The starting design is an antibody Fv that sits on a largely helical face of its target, the flagellar secretion chaperone FliS from candidate division Zixibacteria.

Target: MMNNNVKKYEAVDTLGRTSVELVVKVYDGAIASLKQAAGAYQKGQTKEGYDSIEKAKKFVVHLYTTLDEDKGQDIARRLSQLYAYVIEKLNIVQATKDLSLIDDSITVLSNVREGWDQLAGQIKHTTAKTENEPHQEKPVRGVSFSI

Starting design: VH: EVQLVQSGAEVKKPGASVKVSCKASGYTFGYHNMYWVRQAPGQGLEWIGEIFPALGKTNFNEKFKSRATLTVDTSTSTAYLELSSLRSEDTAVYYCARRFMDHYWGQGTLVTVSS VL: DIQMTQSPSSLSASVGDRVTITCKASQNVVFSLAWFQQKPGKAPKGLIRSGTSLESGVPSRFSGSGSGTDFTLTISSLQPEDFATYYCQQLNSRPYTFGQGTKVEIK

All structures and outcomes here are computed predictions, plausible but untested by experiment. Numbering is sequential along each chain. Antibody residues are always labelled heavy or light, and unlabelled residues belong to FliS.

The heavy loops cover L82, Y85, N111 and V112, while light F31 rests against A38, I102 and D103. Heavy R99, light R49 and light R94 form salt bridges with D103, D98 and E114, respectively. Each design modifies the best so far, the incumbent, and is compared with it.

What does light S32R do, replacing a serine that only grazes D103?

Prediction: This design is predicted to bind far more tightly and becomes the incumbent. In a shifted pose, the arginine forms a salt bridge with D103, hydrogen bonds to its backbone and to T107, and lies against I106. Its reach and positive charge probably suit this acidic spot.

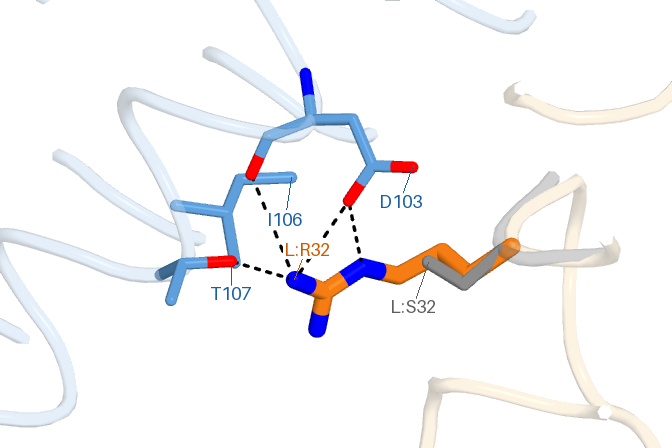
Light S32R near D103, I106 and T107, with the old side chain gray, the new one orange and target residues blue. In every panel, a dashed line is a polar contact in that particular model; the description keeps to bonds found in a majority of the models.

Light R32 now holds D103, I106 and T107, and light R94 engages N111 and E114. How do light R32S and light R94K fare together?

Prediction: Predicted binding is greatly reduced, and no reliable pose emerges. Losing light R32 is the likely cause, although the mutations are not separated.

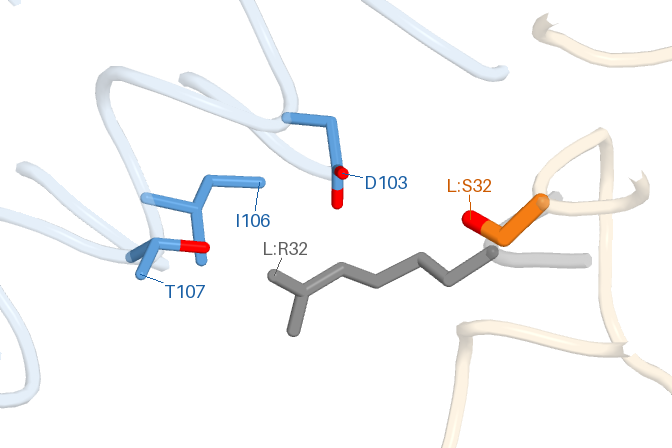
Light R32S near D103, I106 and T107.

Heavy Y31 touches L82 and Y85, and the backbone of heavy A54 hydrogen bonds to R78. What follows from heavy Y31H with heavy A54M?

Prediction: The pair outperforms the incumbent in silico and is kept. The pose shifts, with histidine against Q81 and L82 and methionine against R78 and L79. Nearby residues gain contact with V108, V112 and G115. Broader nonpolar packing may explain the gain, but neither mutation can be credited alone.

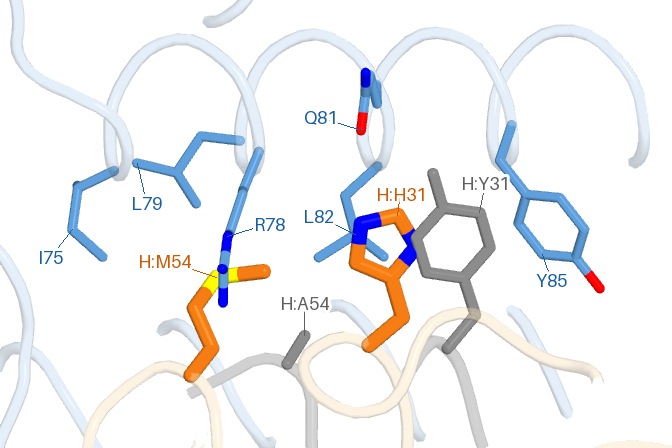
Heavy Y31H and heavy A54M near R78, L79, Q81 and L82.

Heavy M101 touches D104, light F31 covers A38, L99 and D103, and light S50 meets S100 and hydrogen bonds to D103. What about heavy M101L, light F31I and light S50W?

Prediction: The design underperforms badly in silico, with no dependable pose to interpret. Tryptophan may crowd the serine's site, though either other mutation could contribute.

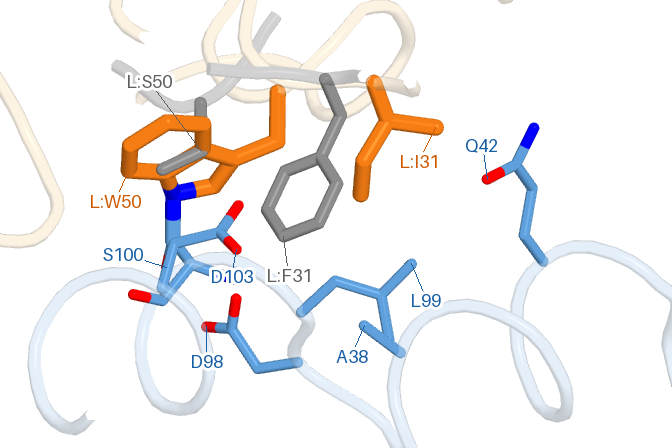
Light S50W and light F31I near A38, L99, S100 and D103.

Heavy F52 lies against N111 and V112, and light S53 hydrogen bonds to D98. What do heavy F52L and light S53D change?

Prediction: The design is predicted to bind more weakly. The pose shifts, leucine only skims the helix, and aspartate sits near D98. Looser packing and charge repulsion are both plausible costs.

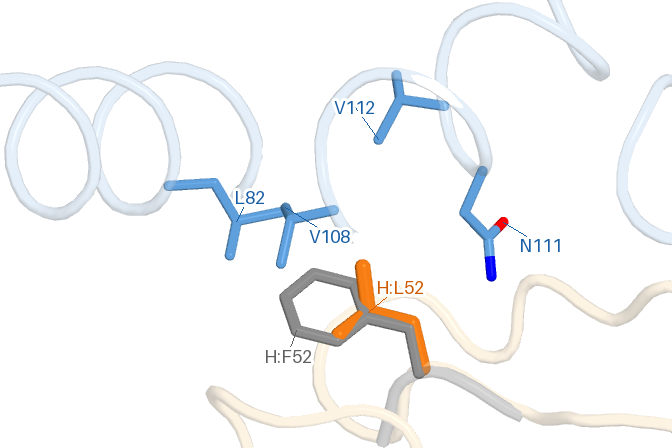
Heavy F52L near N111 and V112, with the old binder laid onto the new pose.

Light V30 grazes Q42, light R49 now forms a salt bridge with D104, and light S53 bonds to D98. How do light V30S, light R49H and light S53H fare?

Prediction: Predicted binding is sharply reduced. Serine gains a hydrogen bond to Q42, but the histidines scarcely reach FliS, and light R32 loses its bond to T107. The lost polar interactions probably outweigh the new one.

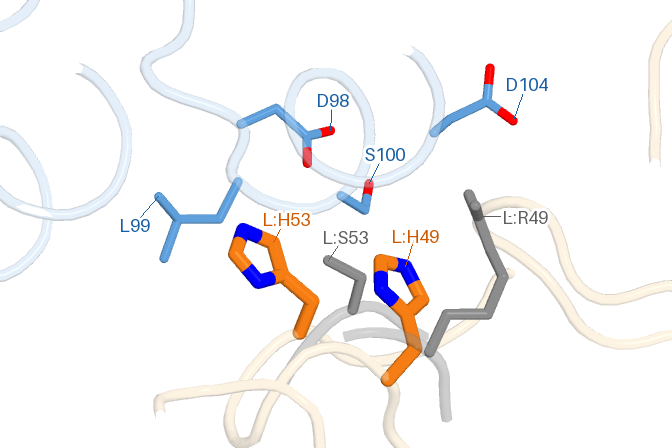
Light R49H and light S53H near D98, S100 and D104.

Heavy L55 touches V112 and G115, light F31 covers A38, L99 and D103, and light S53 bonds to D98. What happens with heavy L55F, light F31Y and light S53Y?

Prediction: The combination underperforms in silico. Heavy F55 retains only V112, light Y31 adds Q42 and a hydrogen bond to D103, and light Y53 bonds to the K97 backbone. The pose shifts, breaking the light R32 bond to T107 and the light R49 bridge to D104, which may be the price of these larger side chains.

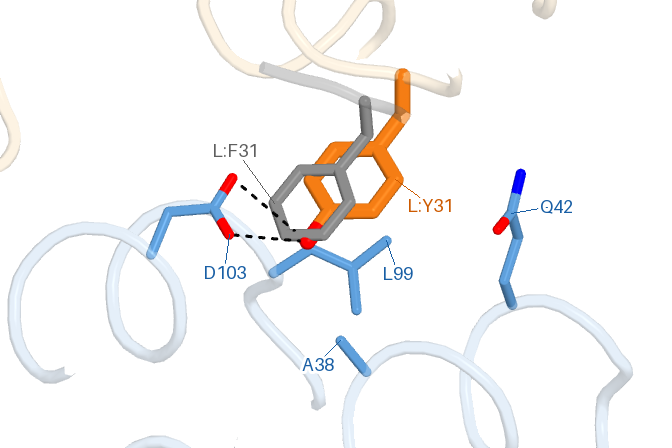
Light F31Y near A38, Q42, L99 and D103.

Heavy M54 rests on R78 and L79, light F31 on A38, L99 and D103, and light S53 bonds to D98. What comes of heavy M54D, light F31K and light S53N?

Prediction: The design is predicted to bind far more weakly and has no trustworthy pose. Placing charges on two partly nonpolar patches is a possible reason.

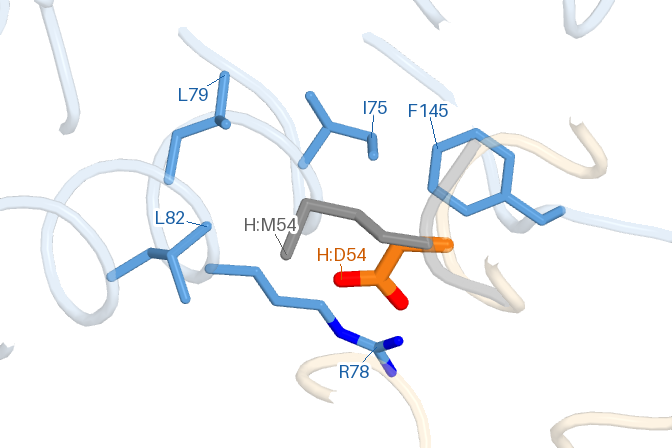
Heavy M54D near R78 and L79, with the variant laid onto the earlier design's pose.

Heavy N33 hydrogen bonds to N111, heavy F100 touches Y85, D104 and V108, and light R94 pairs with E114. What about heavy N33T, heavy F100P and light R94K?

Prediction: Predicted binding is improved, and all three mutations carry forward. Threonine and lysine preserve the old interactions, while proline trades Y85 for T107. Heavy L55 reaches W116 and heavy N59 bonds to E114, although acidic heavy E50 also approaches E114. A better overall fit seems likely, with no single mutation isolated.

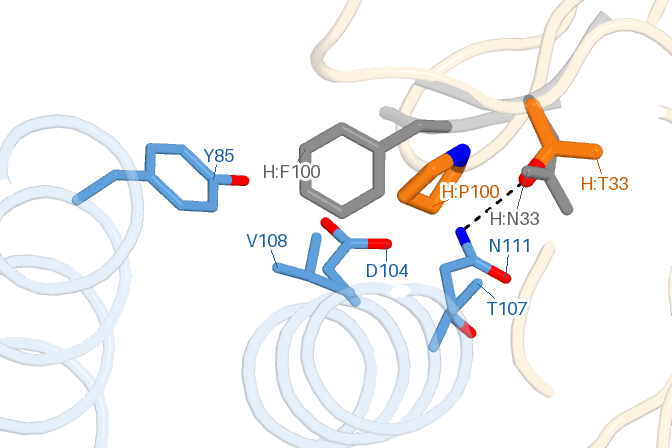
Heavy F100P and heavy N33T near D104, T107, V108 and N111.

Heavy L55 now touches V112, G115 and W116. What does heavy L55V do?

Prediction: Predicted binding is essentially unchanged, so the incumbent stays. Valine makes only glancing contacts, but the pose shifts and heavy M54 reaches L82, perhaps compensating.

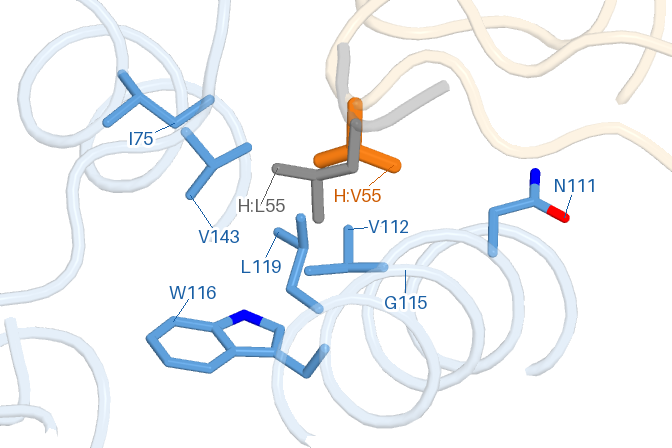
Heavy L55V near V112, G115 and W116.

Heavy T58 grazes Q118, light R49 touches S100 and pairs with D104, and light S53 now only brushes D98 and S100. How do heavy T58A, light R49L and light S53V fare?

Prediction: The design underperforms in silico. Alanine makes no lasting contact, while leucine and valine meet S100. Losing the D104 salt bridge probably matters, as may a shift that takes heavy L55 off V112 and W116.

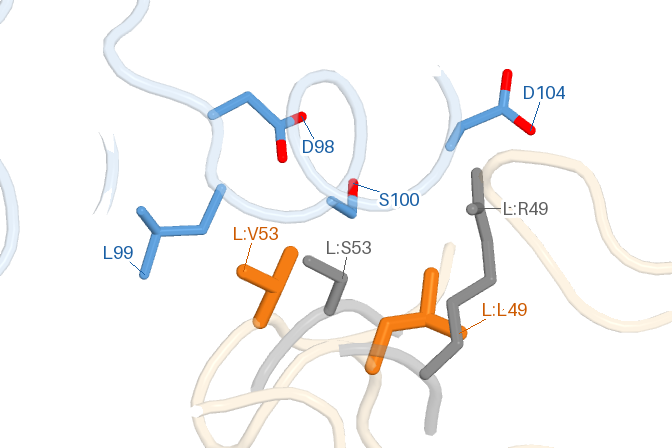
Light S53V and light R49L near D98, S100 and D104.

Light F31 now covers A38, Q42, L99 and D103. What is the effect of light F31W?

Prediction: Predicted binding is reduced. Tryptophan retains A38 and D103 but loses Q42 and L99, suggesting that its larger ring fits this patch less well.

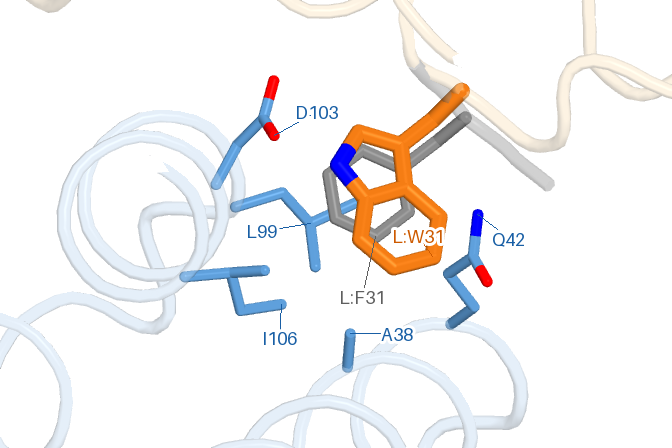
Light F31W near A38, Q42, L99 and D103.

Heavy H31 bonds to the R78 backbone and touches Q81 and L82, while light V30 grazes Q42. What follows from heavy H31Y with light V30M?

Prediction: This design is predicted to bind more tightly and becomes the incumbent. The restored tyrosine lies against R78 and L82 and hydrogen bonds to Q81, and methionine reaches K35. Heavy R99 gains a salt bridge to D103, and the heavy G56 backbone bonds to Q118. The greater reach of either new side chain could contribute.

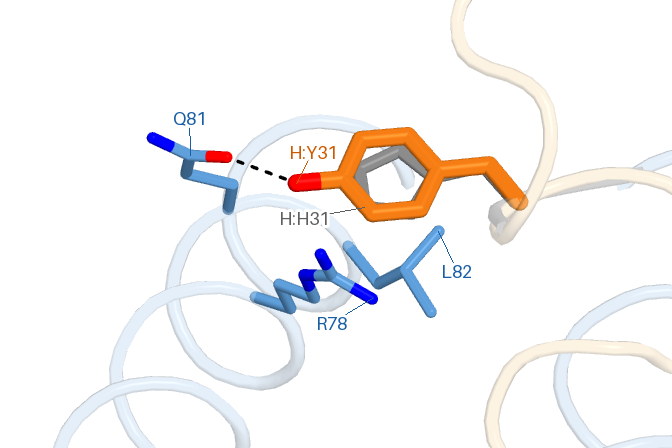
Heavy H31Y near R78, Q81 and L82.

In this incumbent, heavy L55 touches V112, G115 and L119. How does heavy L55V fare here?

Prediction: It performs about equally in silico, and leucine stays. Valine merely brushes G115 and Q118, and its neighbours lose their hold on Q118. The contacts do not explain why this costs so little.

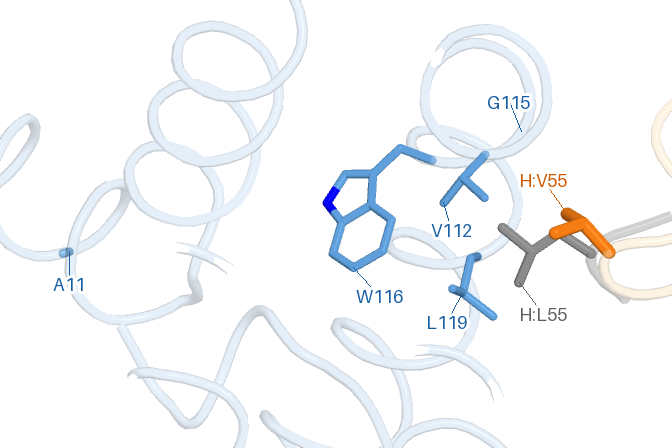
Heavy L55V near V112, G115 and L119.

Heavy K57 lies along E114, G115 and Q118, while light R32 engages D103, I106 and T107. What do heavy K57L and light R32M do?

Prediction: The design is predicted to bind more weakly. Leucine retains only E114. Methionine still touches D103 and I106, but without the salt bridge or the T107 hydrogen bond. Nonpolar bulk appears a poor substitute for charge at one or both sites.

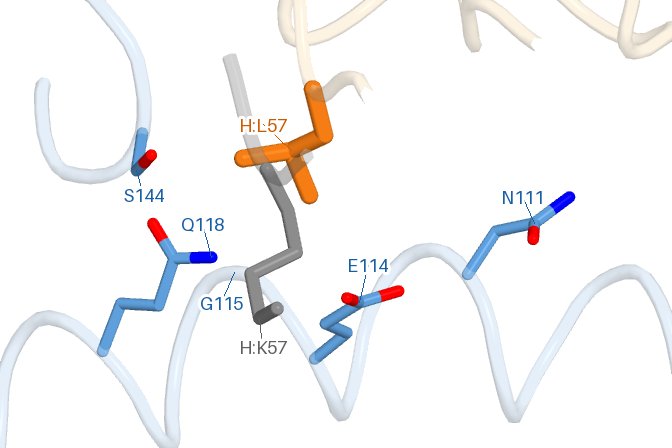
Heavy K57L near E114, G115 and Q118.

The best design overall carries heavy N33T, heavy A54M, heavy F100P, light V30M, light S32R and light R94K. It is predicted to bind far more tightly than the start, with a confidently modelled interface.

Final design: VH: EVQLVQSGAEVKKPGASVKVSCKASGYTFGYHTMYWVRQAPGQGLEWIGEIFPMLGKTNFNEKFKSRATLTVDTSTSTAYLELSSLRSEDTAVYYCARRPMDHYWGQGTLVTVSS VL: DIQMTQSPSSLSASVGDRVTITCKASQNVMFRLAWFQQKPGKAPKGLIRSGTSLESGVPSRFSGSGSGTDFTLTISSLQPEDFATYYCQQLNSKPYTFGQGTKVEIK

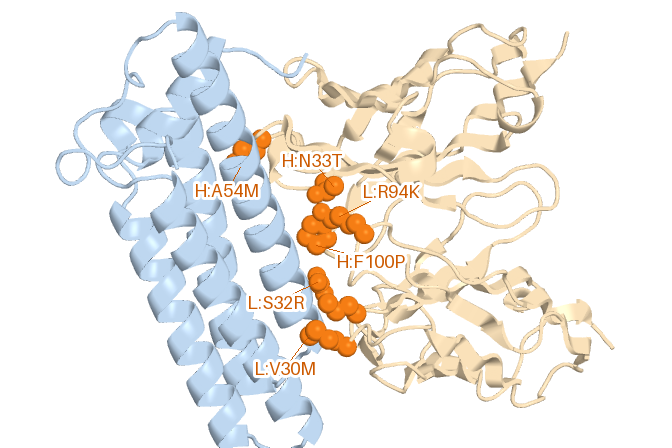
The final complex, with FliS pale blue, the antibody pale orange and side chains that differ from the start as orange spheres.

Against FliS, the predictions favor long, positive side chains facing the acidic helix. The clearest case is light R32 at D103 and T107, joined by heavy R99 at D103, light R49 at D104 and light K94 at E114. Around these, they favor phenylalanine at light 31 over A38 and L99. Combined mutations give less direct support to heavy F52 on N111 and V112, heavy Y31 and heavy M54 around R78 to L82, light M30 on K35, and compact heavy T33 and heavy P100 at N111 and D104. Heavy 55 accepts leucine or valine.

The predictions disfavor tryptophan at light 31. With less certainty, they also argue against removing the arginine at light 32 or light 49, replacing small, polar light S50 with a bulky ring, placing an acid beside D98, or adding charge at heavy 54 or light 31.